# Shaping a nanobody against an RNA phosphodiesterase

The binder covers a helical face and the neighbouring loops of a gammaproteobacterial RNA 2',3'-cyclic phosphodiesterase. Structures and binding verdicts alike are computed here, never measured.

Target: MKRLFFALQFSPAQQQAILTYQMQLITQYPHARIVTADNFHLTLFFLGQVDSEQEPFLLSATKKIAPIDITLTFDKLGYFAKPKIAYLAPSVVPEPLMQLQQQITQLCQQQGFEAQHPEFKPHITLLRKVDHEGPLPACLPLELRVGRFALFHSTQIAGQLRYVPLSE

Starting nanobody: EVQLVESGGGLVQAGGSLRLSCAASGFTFSKAPMTWYRQAPGKEREWVAAITPDGYTNYADSVKGRFTISRDNSKNTVYLQMNSLKPEDTAVYYCNVVEPLGGDRNSLYWGQGTQVTVSS

Predicted structure:
């Protein structure tokens, strides 16, 4: 069984841009866990543990989704208290992203997976283990043009958490 | 041990320029993101500019277009070129690095700072 999720995939250049927002937060949350830049992602649907027999169906089903070209403006730094994360997010969710997420949700539900959250709140996790909400710096808008999404395997490689794309 | 040493501060008239340097040692500089902060008297420390290992830069809105952060990996040094200086830029300027210690811990390192004073 593999721990899988669908997410937008960022290029290395986009990861570097996102990194500068993490750098703004870390001095205010010095004990938080840094997300490494190559793990930055925007989750579309979390599947959890997936049998190896279901993986090919998920990959095959994603091929029916039209190629994406989504412009996102990330203009909010925020905090989710329950998962204890600090994040970067868009204040306005563009319709193409909503449509992509809905298509992926339908495909996952057809394979017997249920959404873990009732509302889609797109965000990029920058820090984990943020034990309390503190001040958040002003967020200069970051515009990213995202052309890729993938099915990711959440795994450990050499003791480090890695998100490995499977639908490349 | 990690060391950060800022230099290049001084007194300058409004509209003038200064170039700050931060000499770094004790870590793999070429792989570390570097940040400039500043602190005016009676104010909290303010993020100013950041540069990633790959050279991507970002700036606080108050300095964008006037300040330029850069790095020279051969000299283990990060720079802040400050142009069109205003009295509001008067502060102690600090460079900063975050070193992950493994697991869920980080160490933040600060230099001692360099004073910038902009007269009107």
């Amino acid at each position: 069984m593999k721990r899988l999720f669908f997410a937008l995939q960022f290029s290395p250049a986009q990861q570097q841009a996102i990194l500068t927002y993490q750098m703004q937060l870390i001095t205010q949350y010095p004990h938080a866990r840094i997300v490494t830049a190559d793990n930055f992602h925007l989750t579309l649907f979390f599947l959890g543990q997936v049998d190896s027999e279901q993986e090919p169906f998920l990959l095959s089903a994603t091929k029916k989704i039209a190629p994406i070209d989504i412009t996102l403006t990330f203009d909010k730094l925020g905090y989710f208290a329950k998962p204890k994360i600090a994040y970067l997010a868009p204040s306005v969710v563009p319709e193409p992203l909503m449509q992509l997420q809905q298509q992926i949700t339908q495909l996952c539900q057809q394979q017997g997976f249920e959404a873990q959250h009732p509302e889609f709140k797109p965000h990029i996790t920058l820090l984990r283990k943020v034990d309390h909400e503190g001040p958040l710096p002003a967020c200069l808008p970051l515009e990213l043009r995202v052309g890729r999404f993938a099915l990711f395997h959440s795994t450990q490689i050499a003791g480090q958490l890695r998100y490995v794309p499977l639908s490349e | 041990e990690v060391q950060l040493v800022e230099s290049g501060g001084g007194l300058v008239q409004a509209g003038g320029s200064l170039r700050l340097s931060c000499a770094a040692s004790g870590f793999t500089f070429s792989k570390a993101p570097m940040t400039w902060y500043r602190q005016a008297p009676g104010k909290e420390r303010e993020w100013v500019a950041a540069i990633t290992p790959d050279g991507y830069t970002n700036y606080a809105d108050s300095v964008k277009g006037r300040f330029t952060i850069s790095r020279d990996n051969s000299k283990n040094t990060v720079y802040l070129q400050m142009n069109s200086l205003k009295p509001e830029d008067t502060a102690v300027y600090y460079c900063n690095v975050v070193e992950p210690l493994g697991g869920d811990r980080n160490s933040l390192y600060w230099g001692q700072g360099t004073q910038v004073t902009v007269s009107s």

Numbering runs sequentially along each chain, without an antibody scheme. Replacements are always in the nanobody, whose binding loops are CDR1, CDR2 and CDR3. Each design is built from the best design so far and compared with it.

## 1. CDR2 lysine

What does Y56K+Y59A do?

Prediction: It is a far poorer predicted binder. Y56 lies across target Q16, A17 and T20, while Y59 grazes target L140. Trading the ring for a charge may remove useful cover, but no reliable pose emerges.

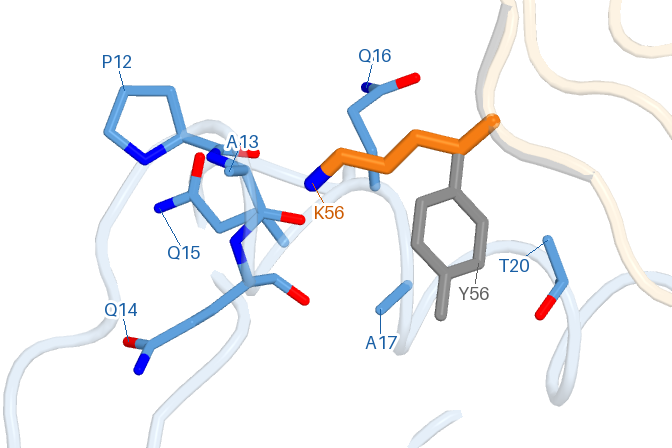
Y56K laid onto the earlier pose near target Q16, A17 and T20, with the old side chain gray, the new orange and the target blue. Throughout, dashed lines are the polar contacts of just the one model drawn; the text goes by what most predictions agree on, which may be fewer bonds.

## 2. CDR1 and CDR3

How does T35L+L108Y fare?

Prediction: It is predicted to bind much worse. T35 skims target M23, and L108 rests against target T27 and P30. Larger side chains may crowd these spots, though the variant cannot be placed with confidence.

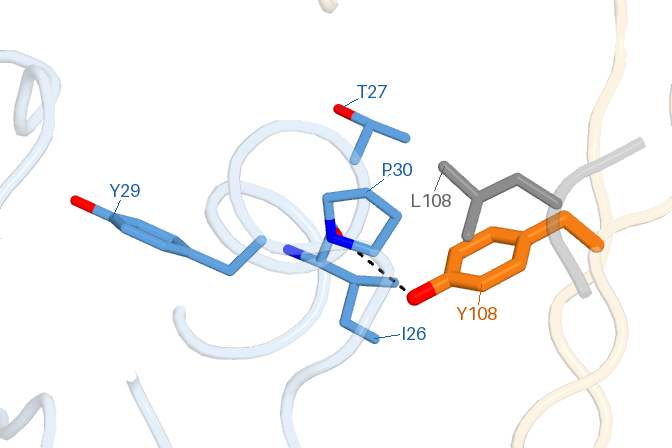
L108Y beside target I26, T27 and P30.

## 3. CDR2 and CDR3

What follows from I51Y+P100I?

Prediction: This is a better predicted binder, and both replacements carry forward. Position 51 still only brushes target M23, while I100 now grazes target I34. Nearby, binder D54 gains a backbone hydrogen bond to target Q16. The benefit may be indirect, through loop shape.

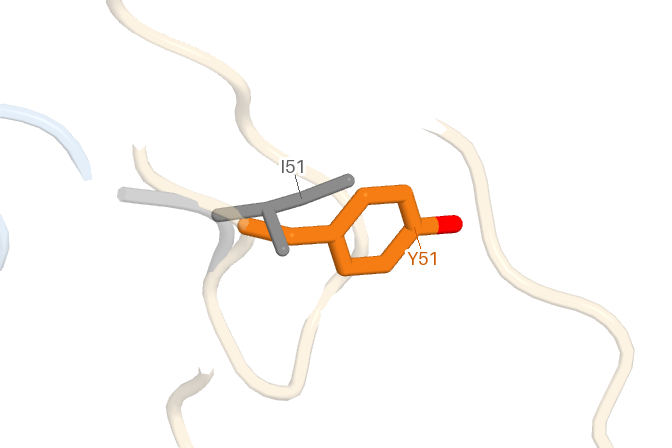
I51Y, with no target residue close enough to draw.

## 4. Across the loops

And T35Y+Y56I+N106L?

Prediction: It is predicted to bind far worse. It enlarges position 35 near target M23, removes the Y56 ring and takes away the N106 amide that bonds to target A32's backbone. Without a dependable pose, the cause stays open.

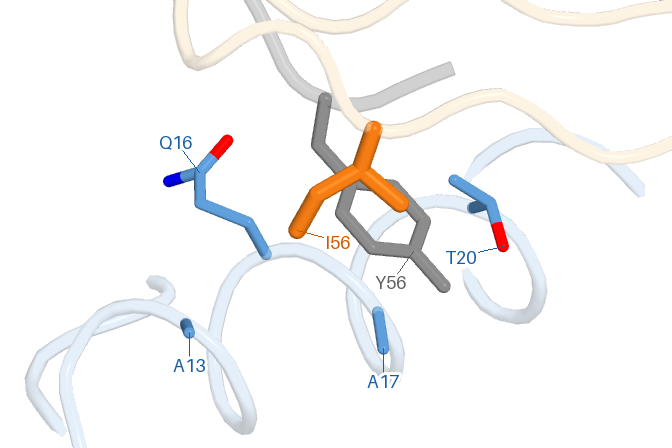
Y56I near target Q16, A17 and T20.

## 5. Charges in CDR3

What happens with G102R+D104G+L108I?

Prediction: It is predicted to bind better, and all three carry forward. Position 104 loses salt bridges to target R33 and R128 but keeps its backbone hydrogen bond with target I34. I108 preserves leucine's contacts, R102 grazes target Q160, and binder N106 gains a bond to target P30's backbone. Loop fit may matter more than charge pairing here.

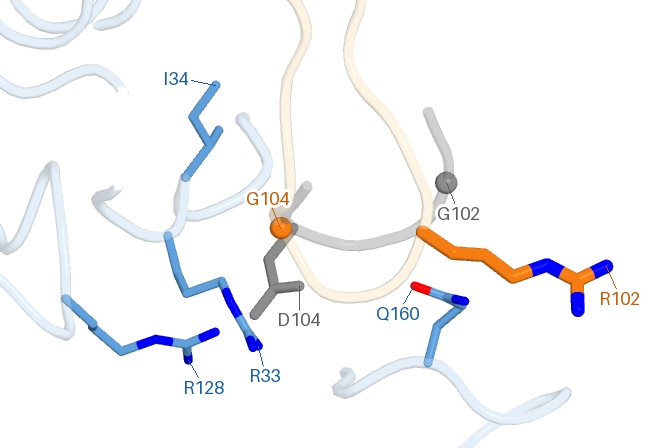
D104G and G102R with target R33, I34, R128 and Q160.

## 6. Bulk in CDR3

Where does R102Y+G104L lead?

Prediction: It gives a much poorer predicted binder. Neither new side chain holds a steady contact, and the backbone bond to target I34 disappears. Glycine may permit a bend that leucine resists.

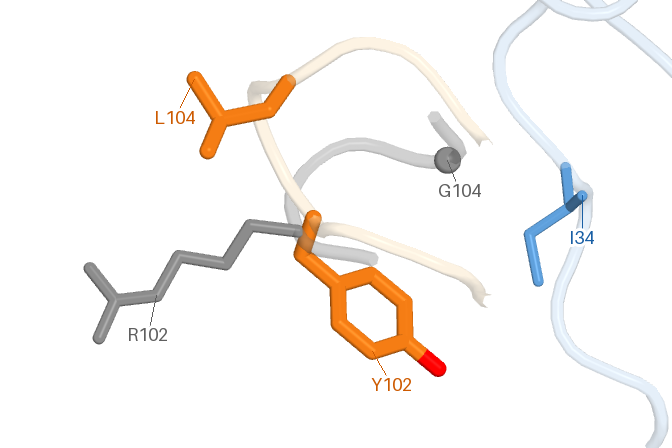
G104L and R102Y near target I34, with the old binder laid onto the new pose.

## 7. Along CDR3

What about V98A+R102K+R105Q?

Prediction: It is predicted to bind far worse. A98 hardly reaches target I26, which valine covered, and K102 has no lasting contact. Q105 removes a like-charge pairing with target R33 but also loses the packing there. Binder G104's bond to target I34 goes too, suggesting a shifted loop.

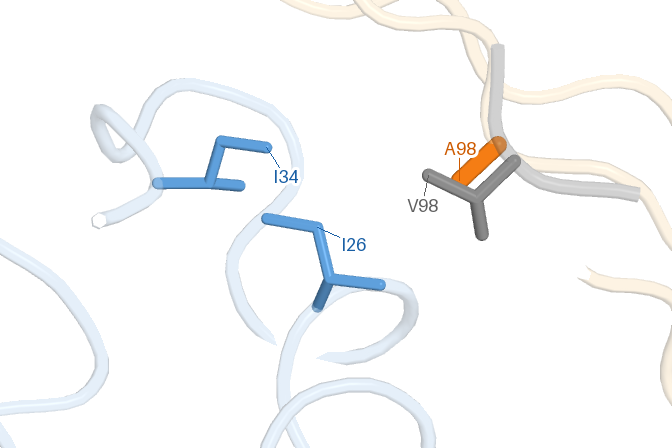
V98A with target I26 and I34.

## 8. The start of CDR3

How does N96R+V98A compare?

Prediction: It is a far poorer predicted binder, with no trustworthy pose. Arginine adds bulk and charge where N96 just brushes target T27, and alanine again shortens the nonpolar side chain facing target I26. Either could be responsible.

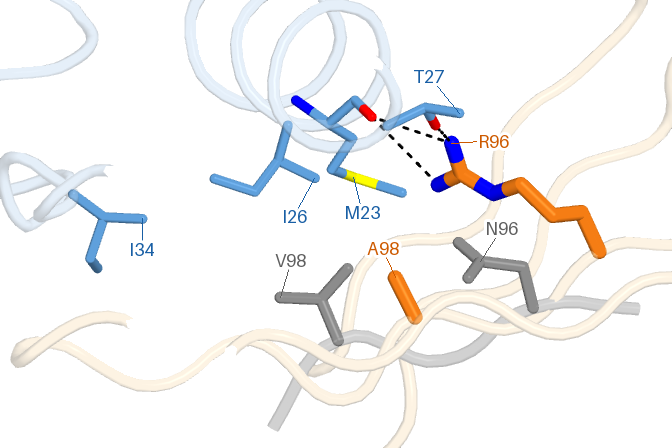
N96R and V98A near target M23, I26, T27 and I34.

## 9. Smaller side chains

What does Y56V+R102P+N106A do?

Prediction: It is predicted to bind about as well, and is not kept. V56 touches only target Q16, P102 has no steady partner, and A106 cannot bond to the backbones of target P30 and A32. Binder I100 settles against target I34, perhaps compensating.

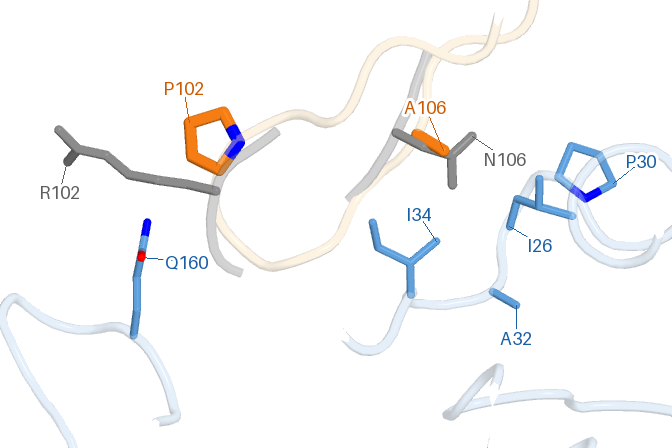
N106A and R102P with target I26, P30, A32, I34 and Q160.

## 10. Rings in CDR3

What comes of R102H+G104Y?

Prediction: It is predicted to bind worse. H102 finds no stable contact. Y104 reaches target R33, Q160 and L161, even bonding to L161's backbone, but gives up the bond to target I34. The new contacts apparently do not repay the losses.

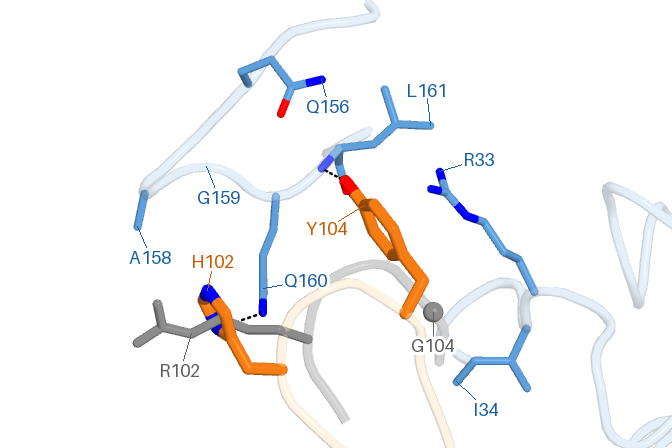
G104Y and R102H with target R33, I34, Q160 and L161.

## 11. Earlier residues revisited

How does I100P+G104D+I108L fare?

Prediction: Restoring these starting residues gives a poorer predicted binder. P100 still grazes target I34, but D104 lacks the backbone bond to it and recovers no salt bridge, while L108 loses target I26. This supports the three earlier choices as a group.

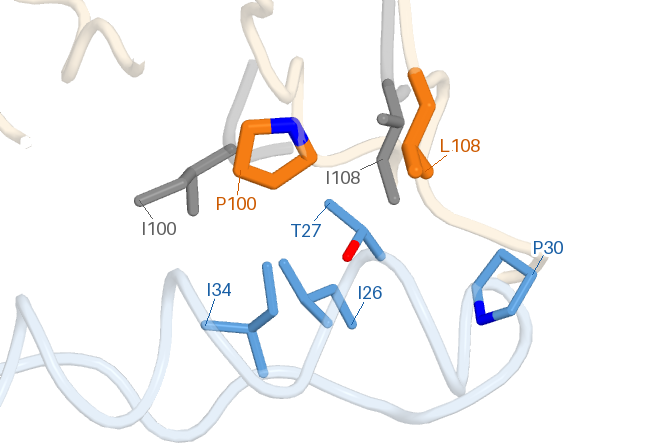
I108L and I100P with target I26, T27, P30 and I34.

## 12. Methionine and tryptophan

And Y56M+R105W?

Prediction: It is predicted to bind worse. M56 keeps target Q16 but lets go of A17 and T20. W105 stays against target R33 without arginine's like charge, so any relief of repulsion seems too small to offset the other effects.

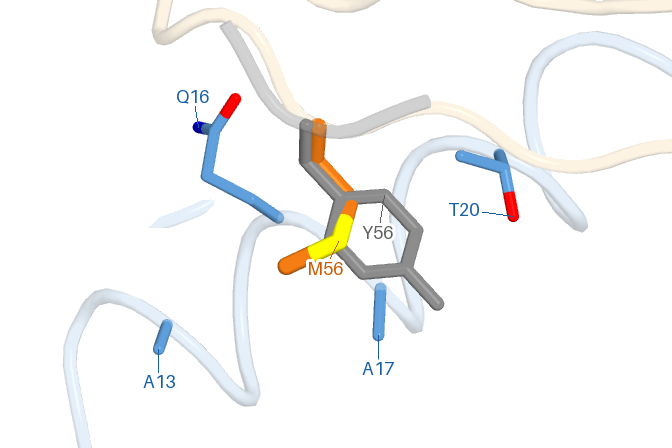
Y56M near target Q16, A17 and T20.

## 13. Aliphatic residues in CDR2

What happens with D54L+Y56I?

Prediction: This is a better predicted binder, and both replacements carry forward. L54 keeps the backbone bond to target Q16 and adds contact with target P12, a nonpolar ring that plausibly suits leucine more than aspartate. I56 covers target Q16 and A17. Y56I also appears in design 4, so its companions evidently matter.

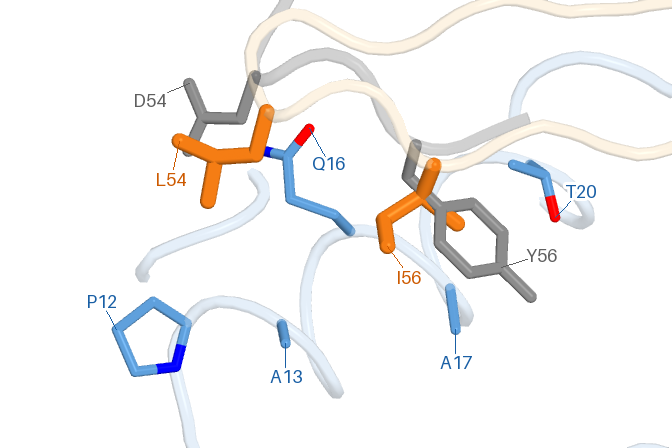
Y56I and D54L with target P12, Q16, A17 and T20.

## 14. Histidine and aspartate

What follows from P53H+G104D?

Prediction: It is predicted to bind worse. D104 keeps the bond to target I34 and forms a salt bridge with target R128. H53, like proline, only skims target Q16 and L19, but binder L54 loses target P12 and its bond to Q16. Proline may help hold CDR2 in shape.

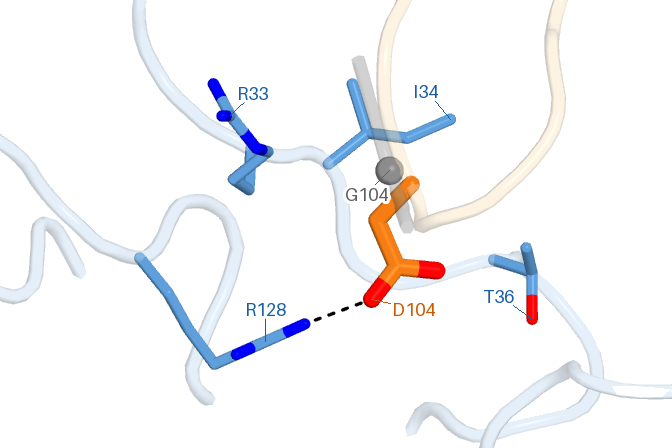
G104D with target R33, I34 and R128.

## 15. The CDR3 asparagines

What does N96A+N106I do?

Prediction: It is a comparable predicted binder, and is not kept. A96 loses a faint contact with target T27. I106 exchanges hydrogen bonds to target P30 and A32 for nonpolar contact with I26, while still touching I34. As in design 9, the N106 bonds look dispensable.

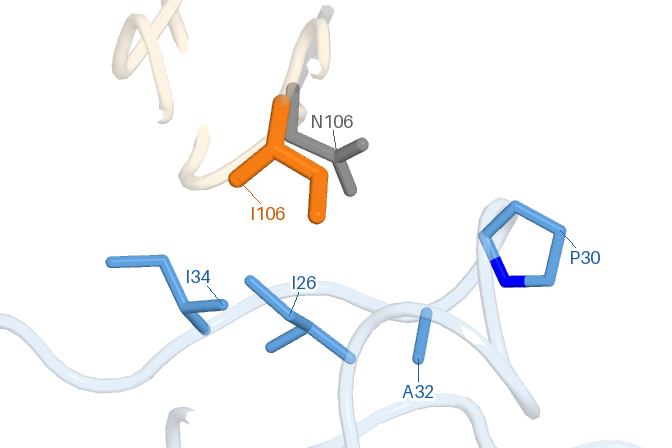
N106I with target I26, P30, A32 and I34.

## 16. CDR1 and CDR2

How does P33F+I56R compare?

Prediction: It is predicted to bind much worse. Binder F33 adds target T20 to its contacts with L19 and M23, and R56 swaps target A17 for A13. Framework Y37 loses its hydrogen bond and packing with target T27, suggesting that the added bulk displaces the binder.

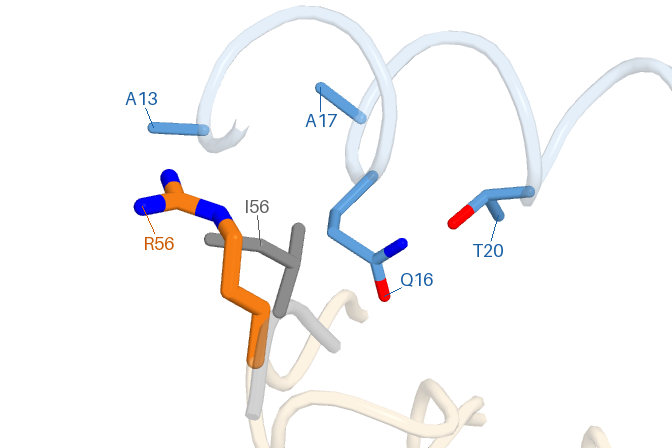
I56R near target A13, Q16, A17 and T20.

## 17. Polar side chains

What about T52S+P53N+G104R?

Prediction: It is a far poorer predicted binder. N53 adds a hydrogen bond to target Q16, and S52 keeps one, but without threonine's methyl it loses target L19. R104 forfeits the bond to target I34, and its charge is probably ill suited to the nearby target R33 and R128.

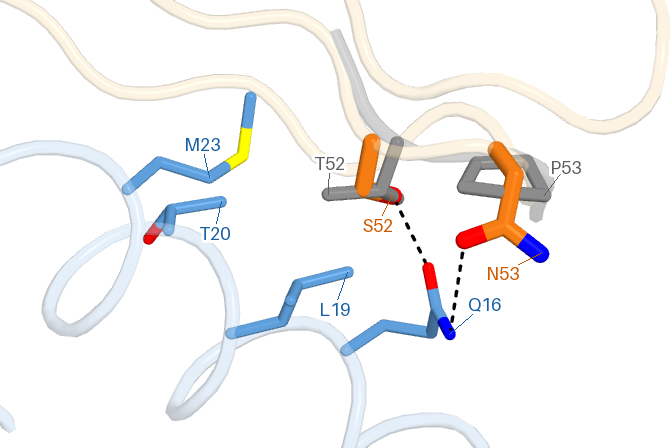
T52S and P53N with target Q16, L19, T20 and M23.

## 18. Larger nonpolar residues

Where does L54M+V98W+I100W lead?

Prediction: It is predicted to bind far worse. M54 matches leucine's contacts, W100 stays on target I34, and W98 spreads over target L19, Q22, M23 and I26. Binder P33 loses target L19, and binder N106 its bond to target P30. Crowding is possible, but the contacts do not explain so large a drop.

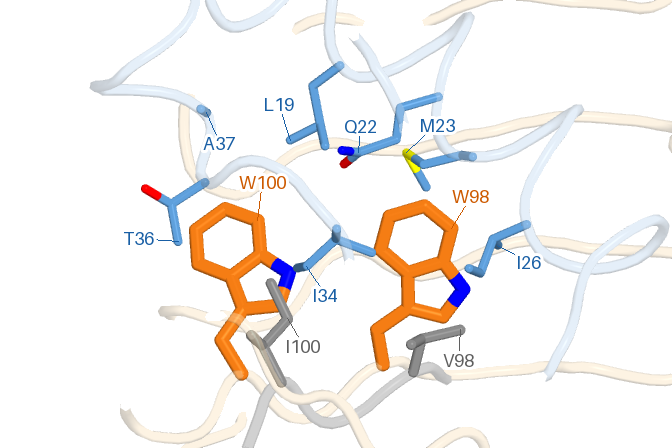
V98W and I100W with target L19, Q22, M23, I26 and I34.

## What this target wants

Design 13 is the best overall and a far better predicted binder than the start. It carries I51Y+D54L+Y56I+P100I+G102R+D104G+L108I.

Final nanobody: EVQLVESGGGLVQAGGSLRLSCAASGFTFSKAPMTWYRQAPGKEREWVAAYTPLGITNYADSVKGRFTISRDNSKNTVYLQMNSLKPEDTAVYYCNVVEILRGGRNSIYWGQGTQVTVSS

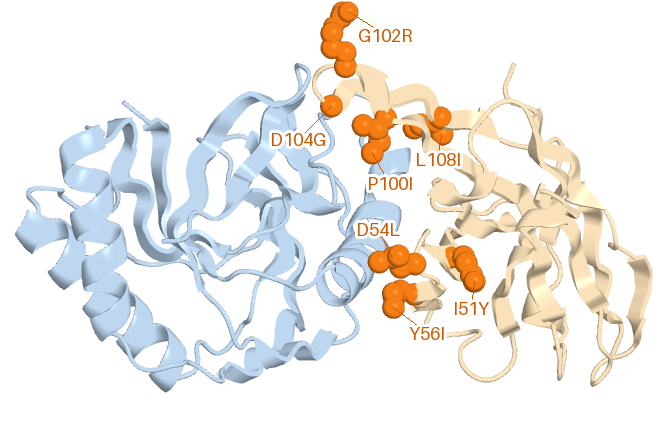
The final complex, with the target pale blue, the binder pale orange and the changed side chains as orange spheres.

Along the target helix, the predictions favor moderately sized nonpolar side chains: binder L54 at target P12, I56 at Q16 and A17, P33 at L19 and M23, V98 at I26, and I108 at T27 and P30. Binder T52, N58 and Y37 supply hydrogen bonds to target Q16, T20 and T27, respectively, while framework W47 and W110 cover target Q24 and T27.

At the target loop, they favor binder I100 against I34 and glycine at 104, whose backbone bonds to that same residue. Every design replacing this glycine is predicted to bind worse, even with a salt bridge. Binder position 106 is more tolerant.

The predictions argue against positive charge at binder 56, extra bulk at 33, 35 or 108, replacing P53, and either alanine or tryptophan at 98. Because replacements always come in groups, these preferences are inferences rather than isolated effects.